Side-chain changes in an antibody Fv against a BrnT family toxin

The target is a BrnT family toxin from Acetobacteraceae: MTATHHAFDWHDEKSAACLAIRGFDFIYAARIFLGEVIEREDTRKDYGETRIQAVGMIEGCRYMVVYTRRGDVTWIISARRMHGKEWKKWQG

The starting Fv has these heavy and light variable domains: VH: QVQLVQSGAEVKKPGASVKVSCKASGYISTKFEMNWVRQAPGQGLEWMGEITANPNDNYYDEKFQGRVTMTRDTSISTAYMELSRLRSDDTAVYYCAREFIRNGEYEAYWGQGTTVTVSS VL: DIQMTQSPSFLSASVGDRVTITCRASQSIGILLAWYQQKPEKAPKRLIYKATSLQSGVPSRFSGSGSGTEFTLTISSLQPEDFATYYCQQDDDVPYTFGQGTKLEIK

Computed backbone of the complex, before any changes:
């Protein structure tokens, strides 16, 4: 493990939107950090901050959580489910 | 409380198109994700596709490729499944369905179904 | 695509019997398997998710087991209201395919 995740926060509006759009909130998504995660820097855009893609498992299902670090806080920006075809592409 | 209410039964001729609606309520976003499943008379359930938050990422089962389009009208919280070039074997009940995870519980919601009959 | 094969296609049993329905995936799906019950002219109702997790409100006589490619739904003591068709569905990868169904009739 290259990072330790003890504290989490997010914009409440984004967590509520994730629940409404995708059917789960960021409290649920943060559960990936209870197990092993694979992390890569998110270089898809220039975000003006370092963003990390974290892929982990919740009850057998794979999720991607994008976060940034703010001090000791893991600040969750977005979360989504990662189905098998997407996982294959993400691994390269 | 999440609720999915679908449009009424349809009778169509071969070659026509049908557009089934699924209206969502209970604090669902206008960009809500939705699955579509159909069932021919006396047959099993068949997954058709998924409308996602980004329409460019919609996935359709290959057997419907070129004939199905899944869209939404954000102003009325309604998802649509349109199937074109209908054949008699498209006669089926069409369902919309979705999962929510709330307070640690996994909830599955299904619309009541829309019967589409394709006959000459 | 992942194919789901159910057996048996048809099952006749008596009230009180233990019944078992199996589902096989063409490749490993981990635990991402759901079981549905469908009664005539009704939408399917999810009984089990993630292979073994009982949906809230579903009687404890229903149980699921398995992982990887082999999965089982068990009804420990069949009741008259369990007459229905049962489907498995994998939730690992699109398309999220169903098994062909098992029609359960009460003798």
């Amino acid at each position: 493990m290259t990072a330790t995740h003890h504290a989490f926060d997010w914009h409440d509006e984004k967590s509520a939107a994730c629940l409404a759009i995708r059917g789960f909130d960021f409290i649920y998504a943060a559960r990936i950090f209870l197990g092993e995660v694979i992390e890569r820097e998110d270089t898809r855009k220039d975000y003006g901050e370092t963003r990390i893609q974290a892929v982990g498992m919740i009850e057998g299902c794979r999720y991607m959580v994008v976060y940034t670090r703010r001090g000791d806080v893991t600040w969750i920006i977005s979360a989504r489910r990662m189905h098998g075809k997407e996982w294959k592409k993400w691994q390269g | 409380q999440v609720q999915l209410v679908q449009s009424g039964a349809e009778v169509k001729k071969p070659g026509a198109s049908v557009k089934v609606s699924c209206k969502a309520s209970g604090y669902i976003s206008t960009k809500f994700e939705m699955n579509w499943v159909r069932q021919a008379p006396g047959q099993g359930l068949e997954w058709m596709g998924e409308i996602t938050a980004n329409p460019n990422d919609n996935y359709y089962d290959e057997k419907f490729q070129g004939r199905v389009t899944m869209t939404r009208d954000t102003s009325i919280s309604t998802a649509y499944m349109e199937l074109s070039r209908l054949r008699s074997d498209d006669t089926a009940v069409y369902y919309c369905a979705r999962e929510f995870i709330r307070n640690g519980e996994y909830e599955a919601y299904w619309g009541q179904g829309t019967t589409v009959t394709v006959s000459s | 695509d992942i194919q789901m094969t159910q057996s048996p296609s048809f099952l006749s049993a008596s009230v009180g019997d233990r019944v078992t329905i199996t589902c096989r995936a063409s490749q490993s799906i981990g635990i991402l398997l759901a079981w549905y019950q469908q009664k005539p002219e009704k939408a399917p109702k999810r009984l089990i998710y993630k292979a073994t997790s009982l949906q809230s409100g579903v009687p404890s006589r229903f149980s699921g087991s398995g992982s990887g490619t082999e999965f089982t739904l068990t009804i420990s003591s069949l009741q008259p209201e369990d007459f229905a068709t049962y489907y498995c569905q994998q939730d690992d990868d699109v398309p999220y395919t169903f098994g062909q169904g098992t029609k359960l009739e009460i003798k």

Numbering runs sequentially along each chain, without an antibody numbering scheme. Every structure and outcome here comes from structure prediction, and no binding has been measured.

The heavy chain meets target Leu19 to Phe24, where a helix runs into a loop, and reaches target Tyr28 and Glu59. The light chain covers target Glu59 to Cys61 and a basic stretch from Arg81 to Lys85. Each variant is compared with the running best, initially the starting Fv.

1. Light K50Y is predicted to bind far worse. In CDR-L2, Lys50 lies against target Glu59 and hydrogen-bonds to its backbone. With tyrosine the Fv cannot be placed reliably, suggesting that a flexible, positive side chain suits this acidic spot better than a ring.

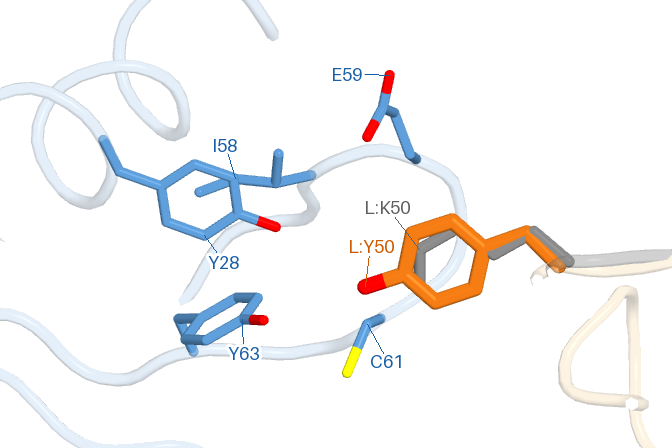
Light K50Y is laid onto the earlier pose near target Glu59 and Tyr63, with the old side chain gray, the new one orange and target residues blue. The close-ups each come from a single predicted structure, whose polar contacts are dashed; the text follows the consensus of the predictions, so the two can differ.

2. Heavy I101F brings a large predicted loss. Ile101 in CDR-H3 makes a backbone hydrogen bond with target Gly23 and nestles against Phe24 and Tyr28. The variant has no dependable pose; phenylalanine is also hydrophobic, but may be too bulky here.

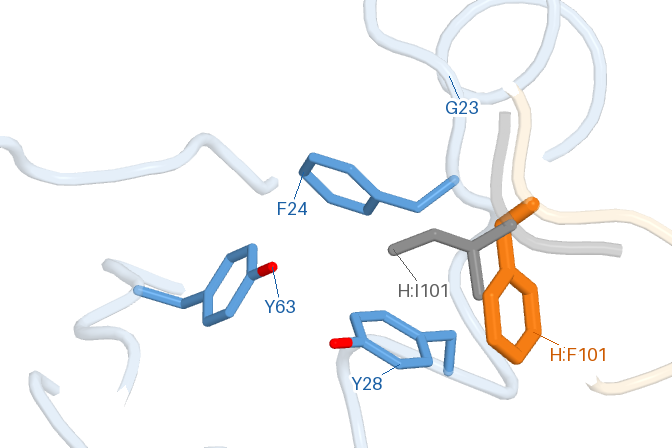
Heavy I101F is laid onto the earlier pose beside target Gly23, Phe24 and Tyr28.

3. Light D91K is inferior by the score. Asp91 in CDR-L3 holds target Arg81 through a salt bridge and a hydrogen bond from its own backbone. Lysine leaves the docking uncertain, plausibly because two positive charges now face each other.

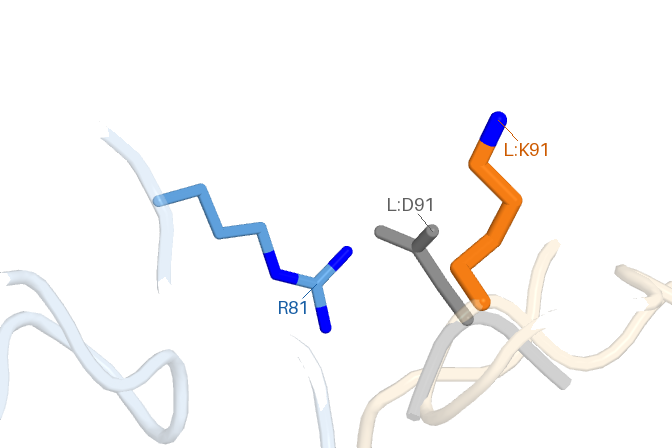
Light D91K is shown with target Arg81.

4. Heavy Y59G is far inferior by the score. Tyr59 in CDR-H2 only grazes target Lys85, yet glycine yields no trustworthy complex. That faint contact hardly explains the loss, so the ring may be supporting the Fv's own structure.

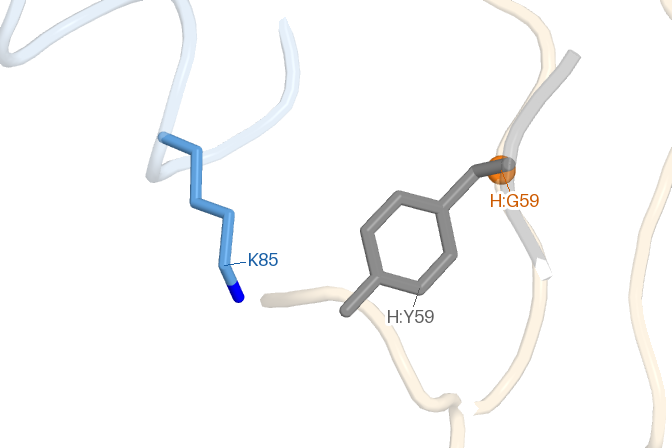
Heavy Y59G is laid onto the earlier pose near target Lys85.

5. Heavy F100I is predicted to bind better and enters the running best. Phe100 in CDR-H3 rests on target Leu19 and Gly23, whereas isoleucine only brushes them. Less contact does not explain a gain, though a smaller hydrophobic residue might let the loop settle more comfortably.

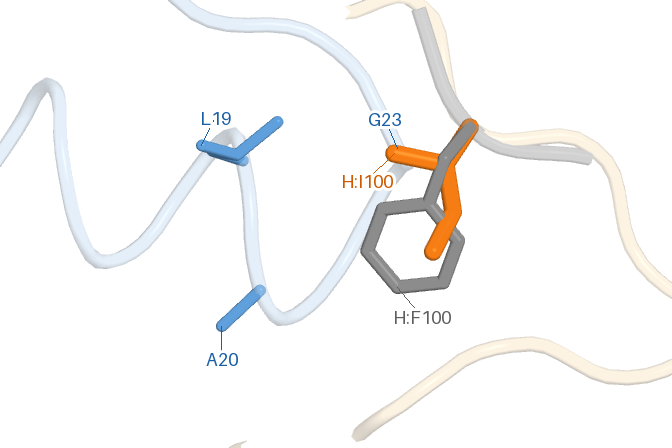
Heavy F100I is shown with target Leu19, Ala20 and Gly23.

6. With light L32H, the predicted loss is large. Leu32 in CDR-L1 covers target Gly60 and Cys61, and histidine gives no reliable placement. A polar ring probably fits this patch less well than an aliphatic side chain.

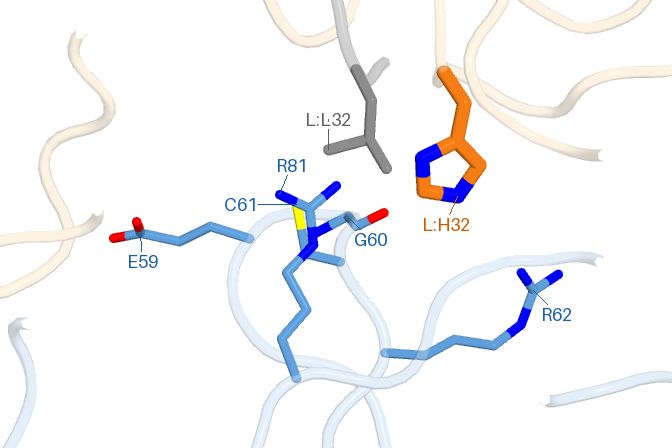
Light L32H appears near target Gly60, Cys61 and Arg81.

7. Heavy I28T is superior by the score and is carried forward. Ile28 in CDR-H1 skims target Ala20; threonine makes no lasting contact, and heavy Ser29 also loses its packing against that alanine. The contacts do not explain the gain, but a polar residue may suit an exposed position.

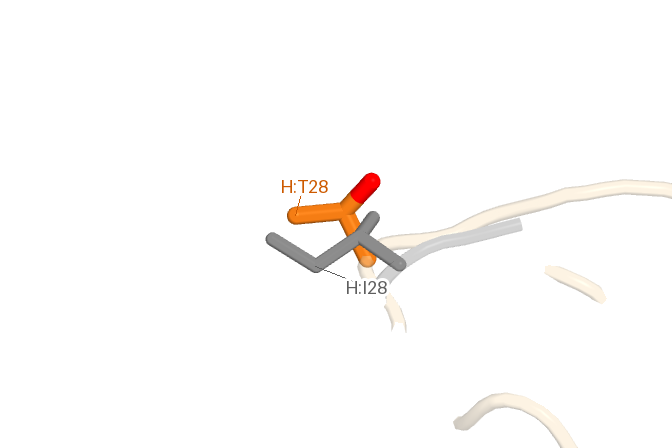
Heavy I28T is shown with no target residue close enough to draw.

8. Heavy N56D leaves the score essentially unchanged and is not kept. Neither asparagine nor aspartate at this CDR-H2 position engages the target steadily, which may be why the added charge matters little.

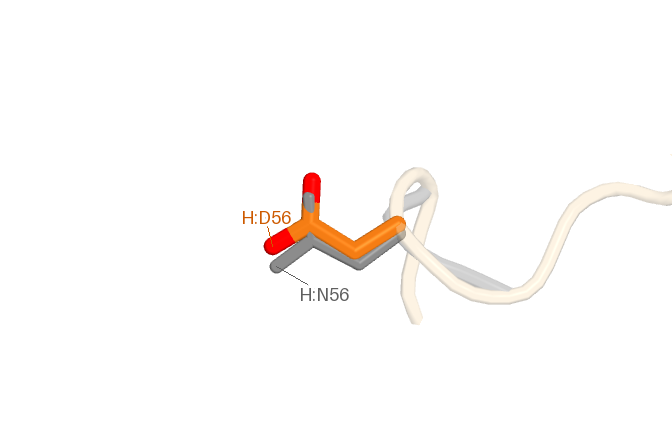
Heavy N56D appears with no target residue in drawing range.

9. Heavy I101Y is predicted to bind much worse. Tyrosine keeps the contacts with target Gly23, Phe24 and Tyr28 and adds a hydrogen bond to Arg31. Heavy Ile100 gains packing on target Gly23, while light Ile31 loses it on target Gly60. As with phenylalanine, the ring may be too large, at a cost that an extra hydrogen bond cannot repay.

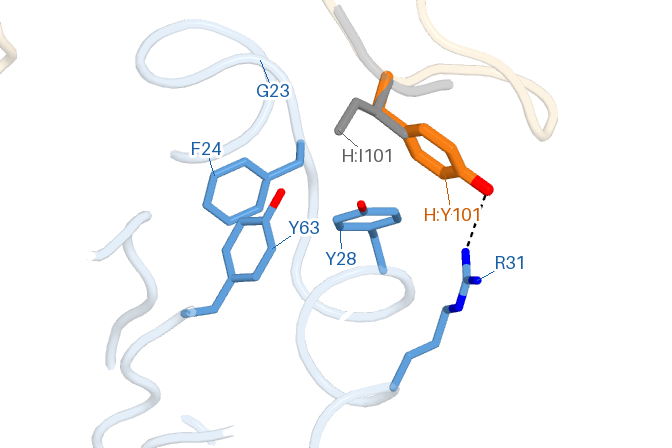
Heavy I101Y is shown with target Gly23, Phe24, Tyr28 and Arg31.

10. Heavy K31Y gives a predicted loss. In the running best, Lys31 of CDR-H1 lightly touches target Ile21, and tyrosine touches target Ala20 just as lightly. This exchange explains little; losing charge or flexibility may matter more.

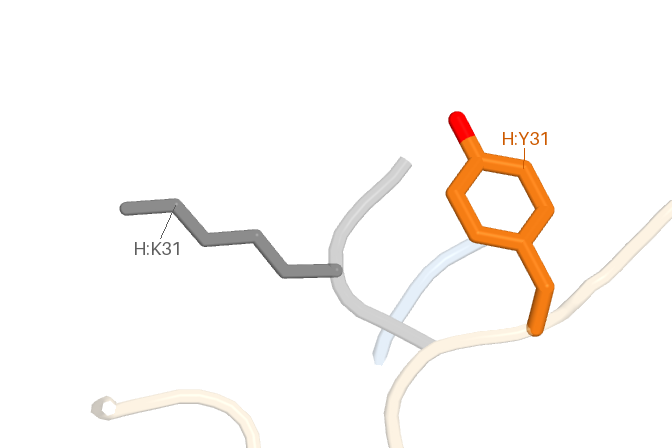
Heavy K31Y is shown with the old binder laid onto the new pose and no target residue near enough to draw.

11. Heavy Y59K produces a large predicted loss. Tyrosine's glancing contact with target Lys85 gives way to an uncertain pose. Charge repulsion could contribute, but it cannot explain the glycine result, so loss of the ring is the simpler shared reading.

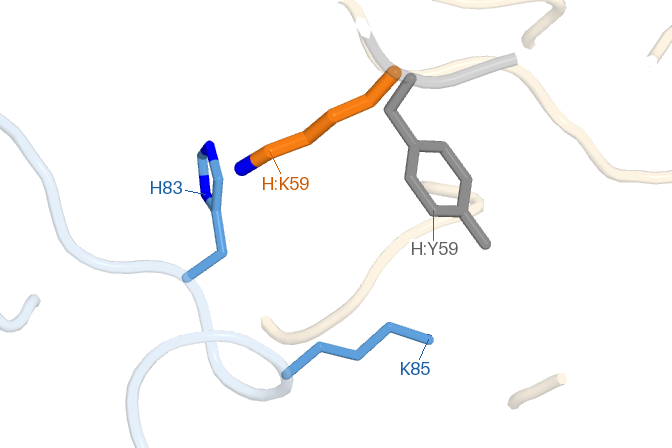
Heavy Y59K is laid onto the earlier pose near target His83 and Lys85.

12. By the score, heavy I100T is far inferior. Isoleucine brushes target Leu19 and Gly23, while threonine sits more firmly on Gly23 alone. Both side chains branch at the beta carbon, so with phenylalanine also ranking above threonine, hydrophobic character seems to be what counts.

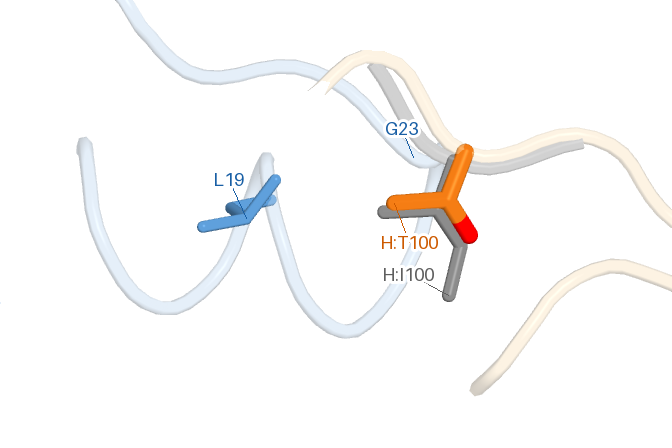
Heavy I100T is shown with target Leu19 and Gly23.

13. Heavy E99Y is predicted to bind far worse. Either residue at this CDR-H3 position only skims target Arg22 and Gly23. Elsewhere, heavy Arg98 gains a hydrogen bond to the target Leu19 backbone, heavy Ile100 settles on target Gly23, and light Asp91 regains its salt bridge with target Arg81. These additions leave the loss unexplained; glutamate may help shape the loop.

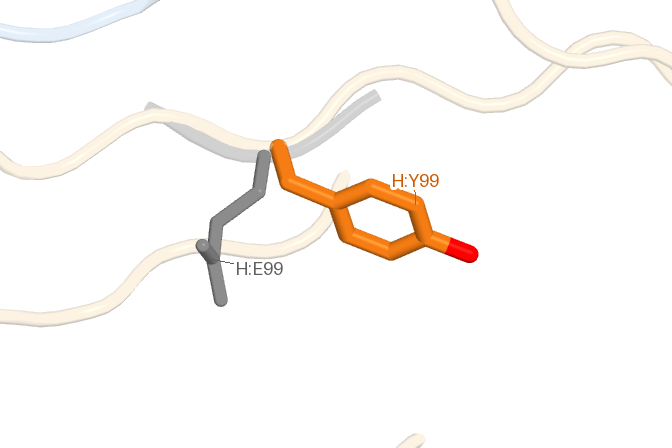
Heavy E99Y appears with no target residue close enough to draw.

14. Heavy A53W carries a large predicted loss. Ala53 in CDR-H2 sits just within reach of target Ile21 and Arg22. Tryptophan gives no credible docking, probably because there is too little room for it.

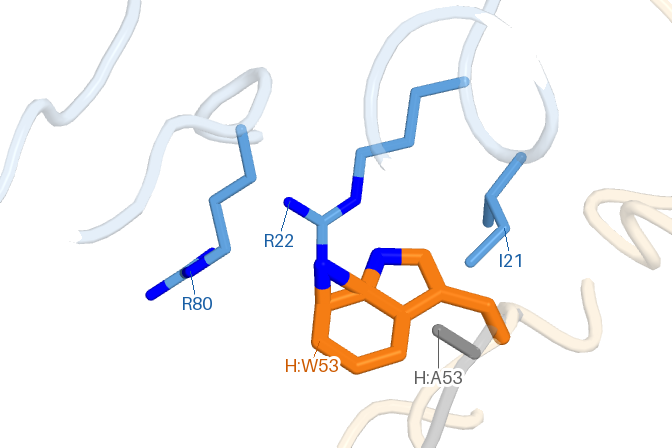
Heavy A53W is shown with target Ile21, Arg22 and Arg80.

15. Heavy M34L yields a predicted gain and joins the running best. Neither residue contacts the target steadily, but heavy Tyr27 now rests on target Leu19, and heavy Ser29 returns to target Ala20. This position usually points into the antibody core, so leucine may adjust CDR-H1 from beneath.

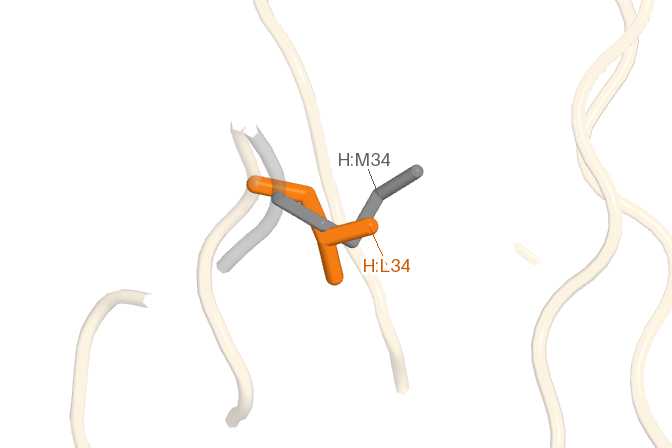
Heavy M34L is shown with no target residue in drawing range.

16. Heavy E33Y is inferior by the score. Both residues at this CDR-H1 position lie against target Ile21 and Arg22 and make a backbone hydrogen bond with Ile21. Tyrosine replaces the salt bridge to target Arg22 with a hydrogen bond, which suggests that the charge pairing matters.

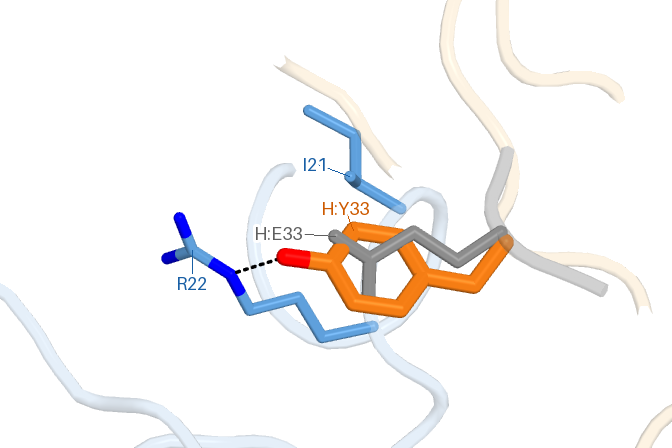
Heavy E33Y is shown with target Ile21 and Arg22.

The overall best design carries heavy I28T/M34L/F100I, has a confidently modelled interface, and is predicted to bind far better than the start: VH: QVQLVQSGAEVKKPGASVKVSCKASGYTSTKFELNWVRQAPGQGLEWMGEITANPNDNYYDEKFQGRVTMTRDTSISTAYMELSRLRSDDTAVYYCAREIIRNGEYEAYWGQGTTVTVSS VL: DIQMTQSPSFLSASVGDRVTITCRASQSIGILLAWYQQKPEKAPKRLIYKATSLQSGVPSRFSGSGSGTEFTLTISSLQPEDFATYYCQQDDDVPYTFGQGTKLEIK

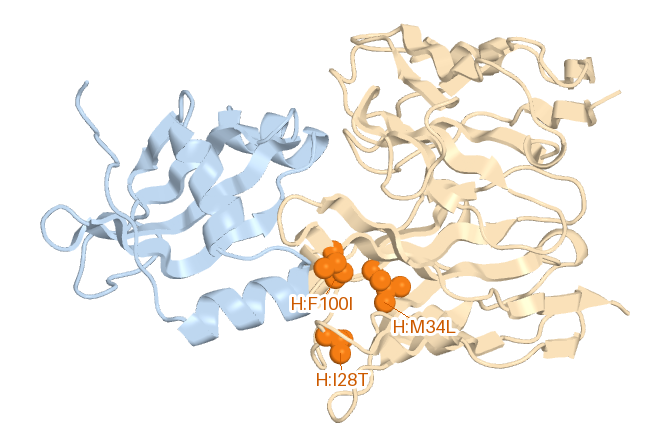
The whole final complex is shown with the target pale blue, the binder pale orange and the side chains that differ from the start as orange spheres.

Against this target, the predictions favor complementary charges: heavy Glu33 at target Arg22, light Asp91 near target Arg81, and light Lys50 at target Glu59. They favor aliphatic side chains for packing, with heavy Ile101 on target Phe24 and Tyr28 and light Leu32 on target Gly60 and Cys61. Heavy Tyr106, bonded to target Tyr28 and Glu59, and light Asp93, engaging target His83 to Lys85, also carry the modelled interface, though no variant tests them.

Around these contacts, the predictions favor a heavy chain with threonine at 28, leucine at 34 and isoleucine at 100, retaining Lys31, Ala53, Tyr59 and Glu99. They argue against reversing the charge at light 91, putting polar residues at light 32 or heavy 100, removing the ring at heavy 59, and introducing large aromatics at light 50 or heavy 31, 33, 53, 99 or 101, even where new contacts appear.